The target is the N-terminal domain of a DsbD-type thiol:disulfide interchange protein from an Acidobacteriaceae bacterium. Its binding site is made of loops and neighbouring strands, and the binder is a helical miniprotein of 66 residues.

Target sequence: MLLYAVCLTCLPCWCLAQQNKLVVNPPDPITVKRGAAATQVLKVTVLPGFHVNSDKPKAEYVIPLRLTWSDGPVEVKSVVFPKPEEIKVGPDLLTVFTGSFEIRTDLKAADNAAAGSATLNGKLRYQACSNDMCFRPASIDIHVPVVIE

Starting binder: NKEEEERLVKIYLFKYQLMLFKYAPEEEFEKEMKKIKKILIENAHKSEEELDKIFKEYHKEYKKNQ

In silico complex, binder last:
């Protein structure tokens, strides 16, 4: 009988270091009439102990939170972020988001848009930090079901 | 004092991490690193040799945790 009982200590620490620090709720479907406007609401949560750089950082050396929508079934008119928090790092102020927040996208369907089901695709790029460590920037793909009437 | 000097080094190590991903061009990164080194030489009483060792060691550890 072999005395081999080492398996519980074999979990590599690097798996923990690559955890996502930001989670996006699956978006609700949107129904919009041709020629009409709608608002997409993206619900985002930063995990406890982390923050992400805001969309409009005051410091030049940070990578901002960025939501980019691909060309699709509706026109993107604007993307609105909430008011960020400020934290002090030496002489500098960093603007960040923590916890749960919403990103609001104003959309419009063209008068001549094709009716039916489609997908609005986007990408949310972020950089997360803890109090003492910053991580590689990452992206989350966003898929919004859209029904144009 | 020594605690304040060590705190100042930690602040700029944090800034270093942010700069690492932001500045793709090597020239811009080196320019900003020279500014950081000057601040730490003047205010945390480090030599350039000490700083090169600190940042090199930190970078090795940082890469292992990514």
């Amino acid at each position: 009988m072999l005395l081999y009982a080492v398996c519980l200590t074999c979990l590599p620490c690097w798996c923990l270091a690559q955890q996502n620090k930001l989670v996006v709720n699956p978006p609700d479907p949107i129904t919009v009439k041709r020629g009409a406007a709608a608002t997409q609401v993206l619900k985002v949560t930063v995990l406890p102990g982390f923050h992400v750089n805001s969309d409009k950082p005051k410091a030049e050396y940070v990578i901002p939170l960025r939501l980019t929508w691909s060309d699709g079934p509706v026109e993107v008119k604007s993307v609105v972020f909430p008011k960020p928090e400020e934290i002090k790092v030496g002489p500098d102020l960093l603007t960040v988001f923590t916890g749960s927040f919403e990103i609001r996208t104003d959309l419009k369907a063209a008068d001549n848009a094709a009716a039916g089901s489609a997908t609005l695709n986007g990408k949310l790029r972020y950089q997360a930090c803890s109090n003492d460590m910053c991580f590689r920037p990452a992206s989350i793909d966003i898929h919004v079901p859209v029904v144009i009437e | 004092n020594k605690e304040e000097e060590e705190r100042l080094v930690k602040i700029y190590l944090f800034k270093y991490q942010l700069m690492l991903f932001k500045y793709a061009p090597e020239e811009e990164f080196e320019k900003e690193m020279k500014k950081i080194k000057k601040i730490l030489i003047e205010n945390a009483h480090k030599s350039e040799e000490e700083l090169d060792k600190i940042f090199k060691e930190y970078h090795k550890e940082y890469k292992k945790n990514q």

The site takes in the target's stretches around Y61 and V89, along with its loop from S130 to P137. All structures and outcomes here are computed, and none has been tested by experiment. Each candidate is made by mutating the best binder so far, called the reference, and is compared with it.

Candidate 1 combines F14Y, K15L and F21H in the first helix. F14 lies against target V89 and the loop around C134, K15 touches target Y61 and forms a salt bridge with D92, and F21 covers target F135 to P137. The modelled interaction gets much weaker, with no reliable binding pose. Losing the salt bridge or making the rings more polar could be responsible.

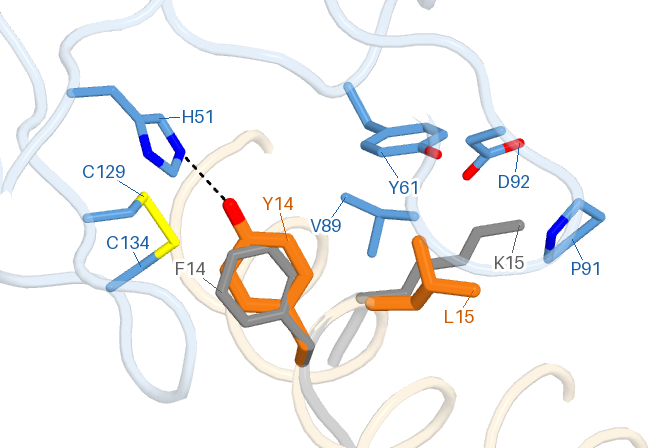
F14Y and K15L near target Y61, V89, D92 and C134, with old side chains gray, new ones orange and target residues blue. Each close-up shows one of several predicted models, with close polar atoms joined by dashes; only those that persist from model to model count as bonds in the text.

Candidate 2 carries N65V, near the end of the third helix, where the asparagine touches target M133. It comes out ahead in the prediction and becomes the reference. Valine keeps the contact, and its nonpolar side chain probably suits methionine better than an amide does.

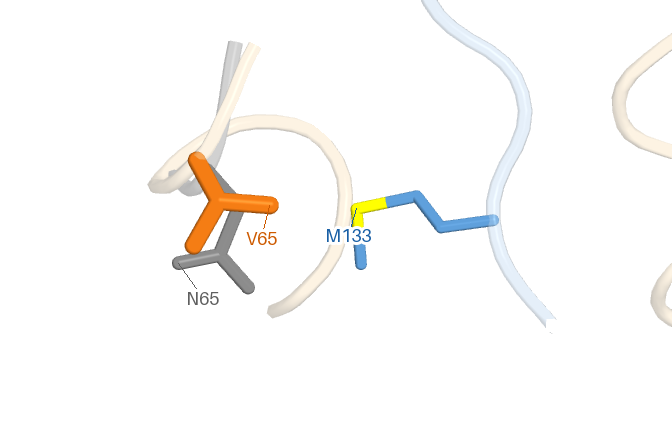
N65V beside target M133.

In candidate 3, M19H replaces a first-helix methionine resting on target Y61. The modelled interaction weakens. Histidine still reaches Y61, but binder Q17 and K22 lose hydrogen bonds to the target backbone, and a new one from binder Y58 does not appear to compensate. A rigid, polar ring may fit here less easily than a flexible, nonpolar chain.

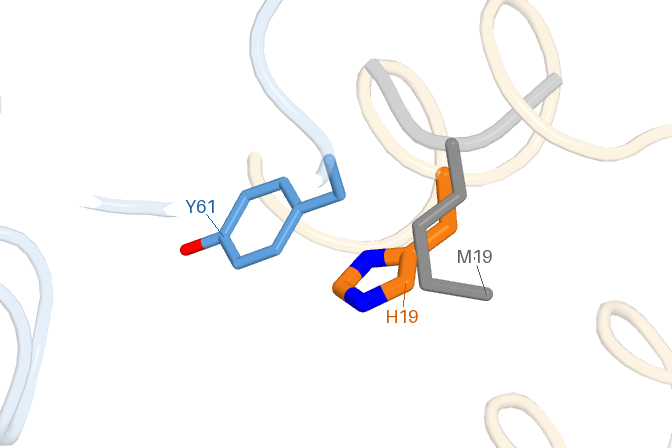
M19H beside target Y61.

Candidate 4 makes I11E, F14M and Y62R. I11 touches target V89 and G90, F14 spans target V89 and the C134 loop, and Y62, in the third helix, contacts target M133 and hydrogen bonds to the C134 backbone. The prediction puts this candidate far ahead, and all three mutations enter the reference. E11 keeps V89 and gains a hydrogen bond to the G90 backbone, M14 touches only C134, and R62 has no lasting contact. Binder K10 now forms a salt bridge with target D132, while binder Y12 and K15 reach G90 and V89. The helix may have settled into a better position, but no single mutation can take the credit.

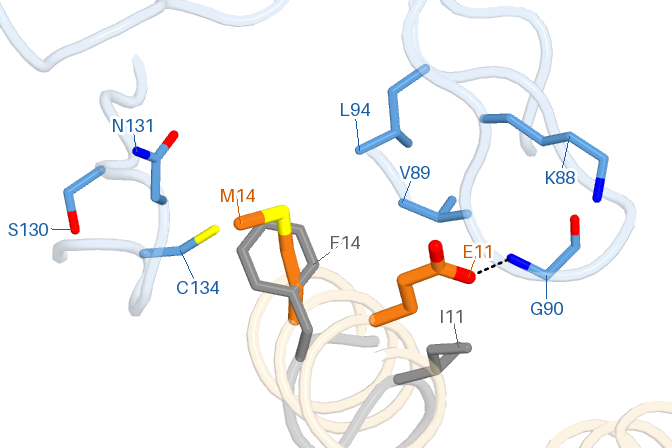
F14M and I11E near target V89, G90 and C134.

Candidate 5 introduces E11Y, L13I and M14L. E11 bonds to the target's G90 backbone, L13 grazes target D132, and M14 meets target C134. Here the modelled interaction is much weaker. Y11 loses the hydrogen bond, I13 has no stable contact, and L14 shifts to D132 and M133. Binder Y12, L18 and F21 also lose contacts, suggesting a disturbance along the helix.

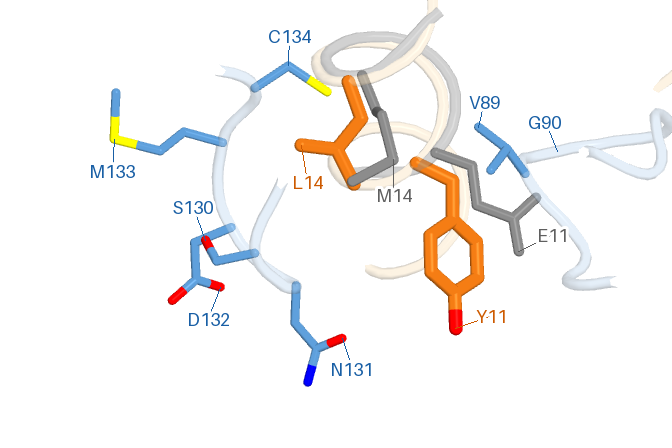
M14L and E11Y near target V89, G90 and D132 to C134.

Candidate 6 has only Q17G, removing a first-helix side chain that lies along target M133 and hydrogen bonds to the C134 backbone. It falls far behind in the prediction, and no dependable pose emerges. Glycine cannot supply those side-chain contacts and also tends to destabilize helices, so both effects may contribute.

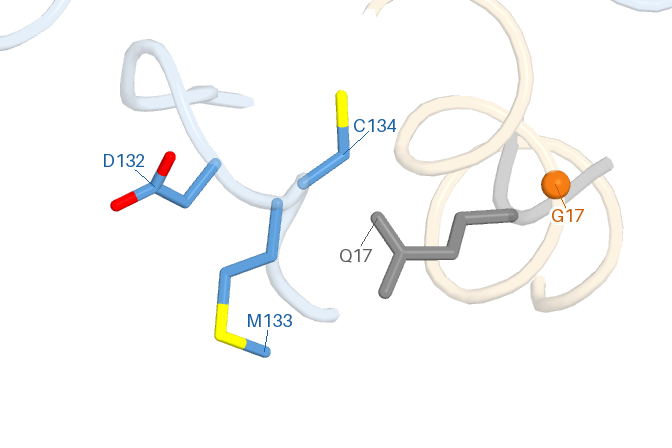
Q17G beside target D132, M133 and C134.

Candidate 7 joins Q17H, F21Y and F29E. Q17 holds target M133 and C134, F21 lies across target Q127 and C134 to P137, and F29, in the second helix, only brushes target R136. The modelled interaction weakens sharply and the binder's placement is uncertain. Histidine may be unable to reproduce glutamine's hydrogen bond, although the other mutations could matter as much.

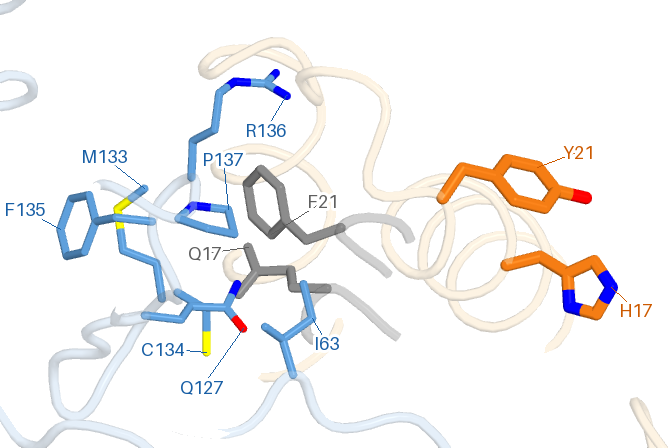
F21Y and Q17H, laid onto the reference pose, near target Q127 and M133 to P137.

Candidate 8 tries F21E alone, at the ring covering target Q127 and C134 to P137. It comes out far behind in the prediction. Glutamate retains only R136 and P137, and binder K15 loses target Y61. Although the nearby arginine might seem to invite an acid, this patch apparently prefers a broad aromatic face.

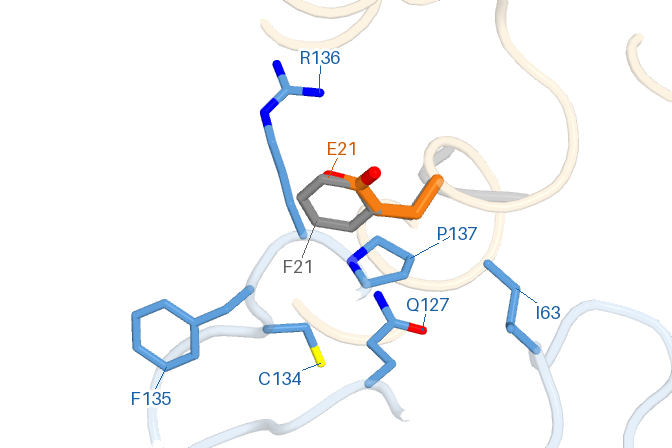
F21E near target Q127 and C134 to P137.

With M19L, candidate 9 returns to the methionine on target Y61. The modelled interaction is essentially unchanged, and the reference keeps M19. Leucine makes the same contact. Taken with the histidine result, this suggests that nonpolar character matters more here than exact shape.

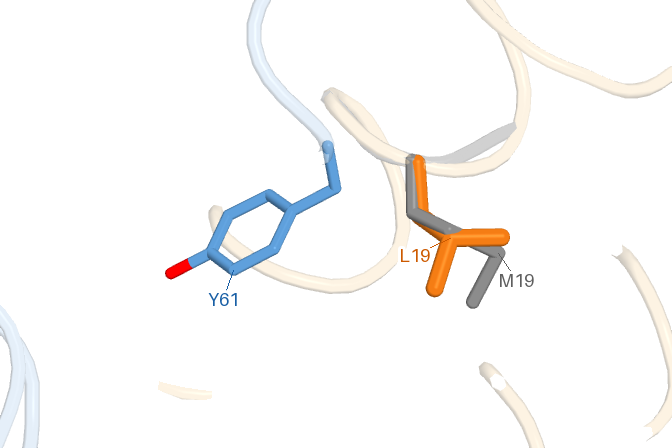
M19L beside target Y61.

Candidate 10 carries F29D, at the phenylalanine that just grazes target R136. The prediction places it far behind, without a trustworthy pose. So slight a contact does not explain the loss. F29 may instead support the binder's own fold, a job for which a small charged residue is poorly suited.

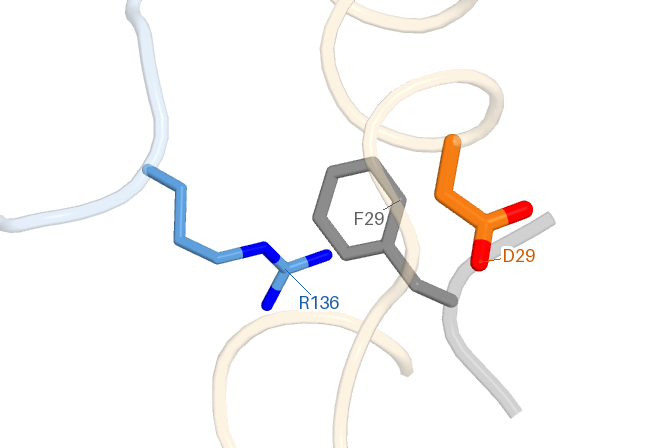
F29D, laid onto the reference pose, near target R136.

Candidate 11 brings together E11I, F21Y and V65N. E11 touches target V89 and bonds to G90, F21 covers the patch around target F135, and V65 by now has no steady partner. It comes out level in the prediction, so the reference stands. I11 keeps V89, Y21 keeps F135 to P137, and N65 stays free. Binder K10 loses its salt bridge, while K15 gains a hydrogen bond to the target's V89 backbone. Tyrosine seems tolerable at 21, and neither E11 nor V65 looks indispensable, though gains and losses may cancel.

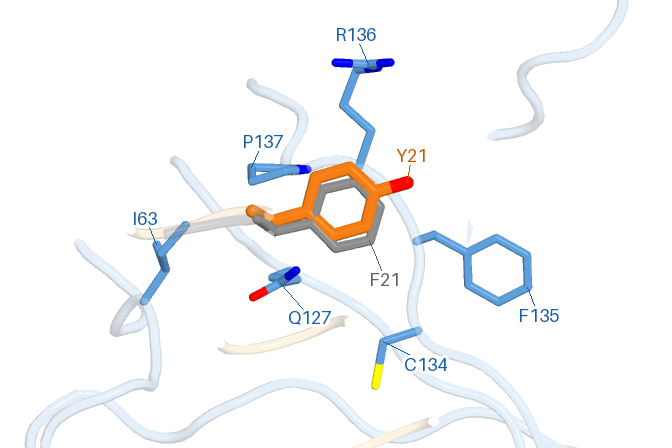
F21Y near target Q127 and C134 to P137.

Candidate 12 combines M19L, F21E and E61Y. M19 touches target Y61, F21 covers the F135 patch, and binder E61, in the third helix, has no regular contact. The modelled interaction becomes much weaker, leaving no credible pose. Since M19L alone is neutral and F21E alone is costly, the glutamate is the likeliest cause.

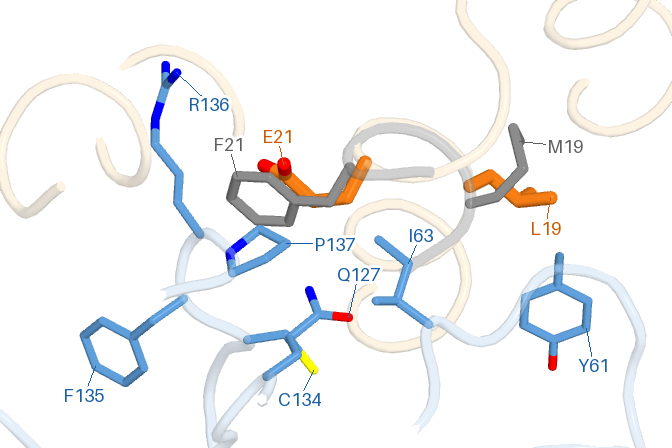
F21E and M19L near target Y61 and C134 to P137.

In candidate 13, the mutations are E11D, Y12M and F21H. E11 and Y12 both meet target G90, and F21 spans target Q127 and C134 to P137. This one comes out behind in the prediction. D11 preserves the G90 hydrogen bond, but M12 only skims G90 and P91. H21 bonds to the C134 backbone while giving up Q127 and P137. Reduced aromatic coverage is a plausible cost.

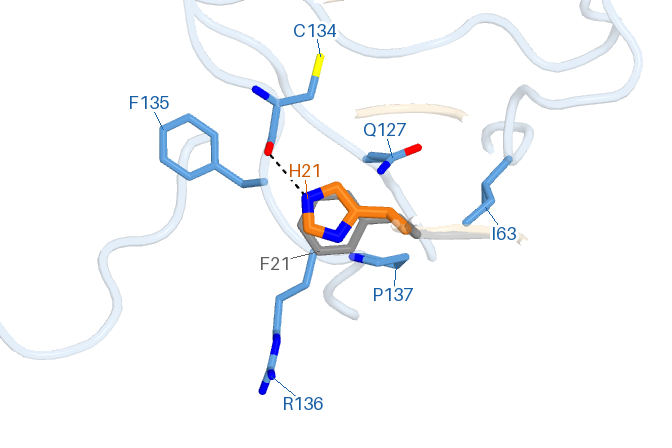
F21H near target Q127 and C134 to P137.

Candidate 14 makes Y12V, L18Q and K22Y along the first helix. Y12 touches target G90, L18 sits among target Y61, L94 and C134, and K22 lies against target Y61 and I63 while bonding to the E60 backbone. The modelled interaction gets far weaker. V12 loses contact, Q18 trades Y61 and L94 for a hydrogen bond to target N53, and Y22 retains the lysine's partners. New polar bonding may be poor compensation for lost nonpolar packing.

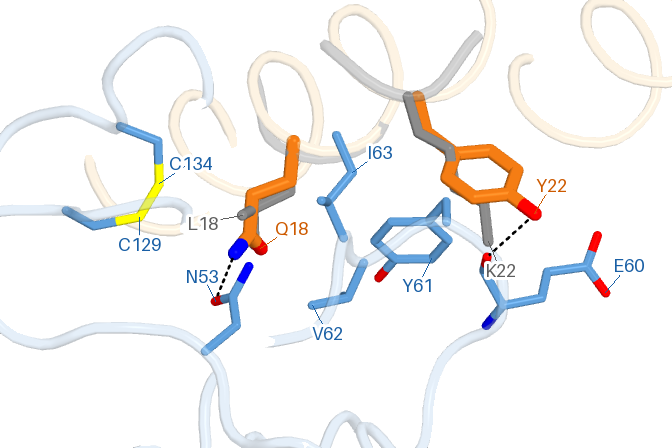
L18Q and K22Y near target N53, E60 to I63 and C134.

Candidate 15 carries M14T, L18I and F55Y. M14 and L18 share target C134, while L18 and the third helix's F55 both touch target Y61. It lands far behind in the prediction, with no settled pose. Threonine and isoleucine branch close to the backbone, which may strain the helix or spoil its fit, but their effects cannot be separated from that of F55Y.

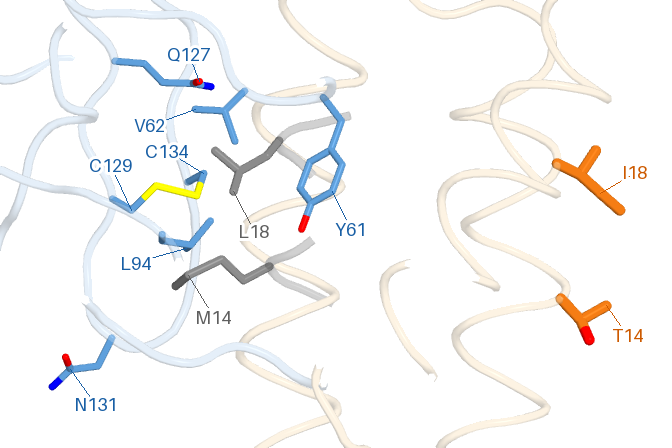
L18I and M14T, laid onto the reference pose, near target Y61, L94 and C134.

Candidate 16 tests F21H, K22S and E48F. F21 covers the F135 patch, K22 engages target E60, Y61 and I63, and E48, in the third helix, touches target G90 and forms a salt bridge with K88. The modelled interaction is greatly weakened. H21 again bonds to the C134 backbone but misses Q127, S22 keeps only Y61, and F48 has no lasting partner. Losses across several parts of the site probably add up.

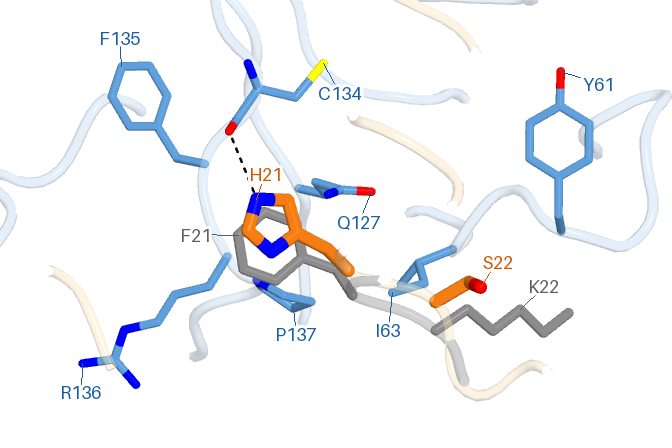
F21H and K22S near target Y61, I63 and C134 to P137.

Candidate 17 makes the single mutation L18Y, at the leucine between target Y61, L94 and C134. The prediction leaves it far behind. Tyrosine keeps those partners, reaches target N53, V62 and C129, and hydrogen bonds to H51. Yet binder E11, Y12 and E48 lose contacts around target V89 and G90. The larger ring may displace the binder, so extra contacts at one position need not improve the whole.

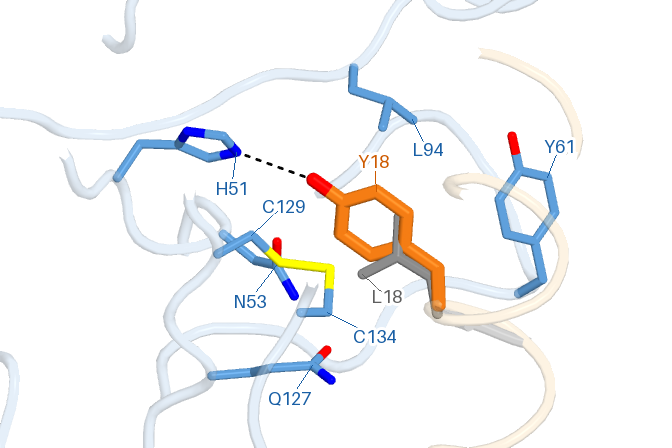
L18Y among target H51, N53, Y61, L94, C129 and C134.

Candidate 18 combines K15H, K22N and D52Q. K15 touches target Y61 and V89 and pairs with D92, and K22 engages target E60, Y61 and I63. D52, in the third helix, touches target P91 and sits near the like charge of D92. The modelled interaction gets much weaker, and no pose is well supported. Any relief of repulsion is probably outweighed by losing the lysines' reach and charge.

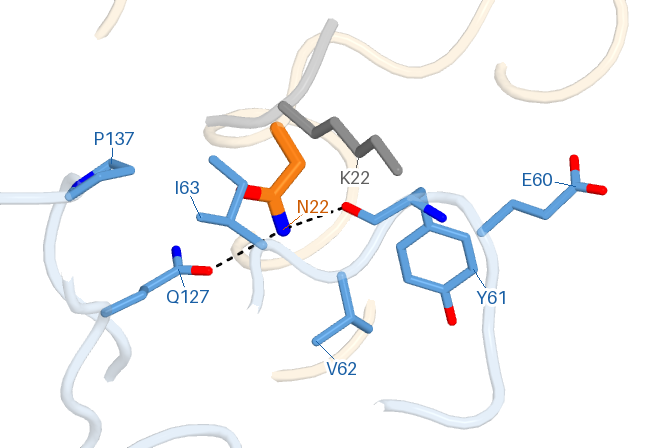
K22N near target E60 to I63.

The best design overall is candidate 4, which differs from the start by I11E, F14M, Y62R and N65V. Its interface is confidently modelled, and it comes out far ahead of the starting binder in the prediction.

Final binder: NKEEEERLVKEYLMKYQLMLFKYAPEEEFEKEMKKIKKILIENAHKSEEELDKIFKEYHKERKKVQ

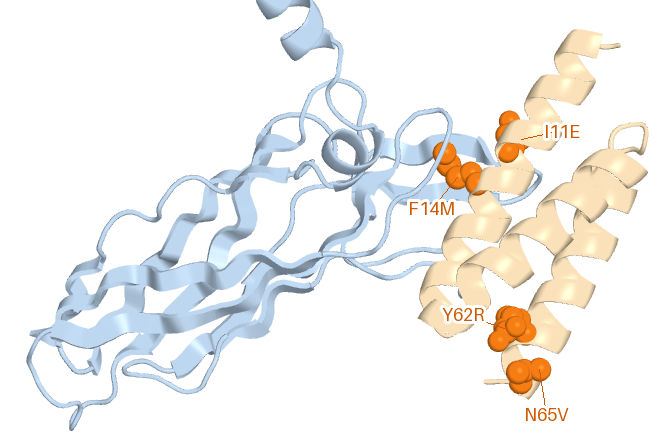
The final complex, with the target pale blue, the binder pale orange and side chains that differ from the start as orange spheres.

For this target, the predictions favor a helix bridging the target's Y61, V89 and C134 regions. The clearest preferences on the binder are glutamine at 17 for the C134 backbone, leucine at 18 among Y61, L94 and C134, and a large aromatic ring at 21 over F135 to P137. Methionine or leucine serves at 19, and phenylalanine is worth keeping at 29 despite its slight contact.

Grouped mutations give less certain support to methionine at 14, lysines at 15 and 22 beside target D92 and E60, and glutamate at 48 beside target K88. Position 11 appears to accept glutamate or isoleucine. The predictions argue against glycine at 17, a bulky ring at 18, histidine at 19, and acidic side chains at 21 or 29.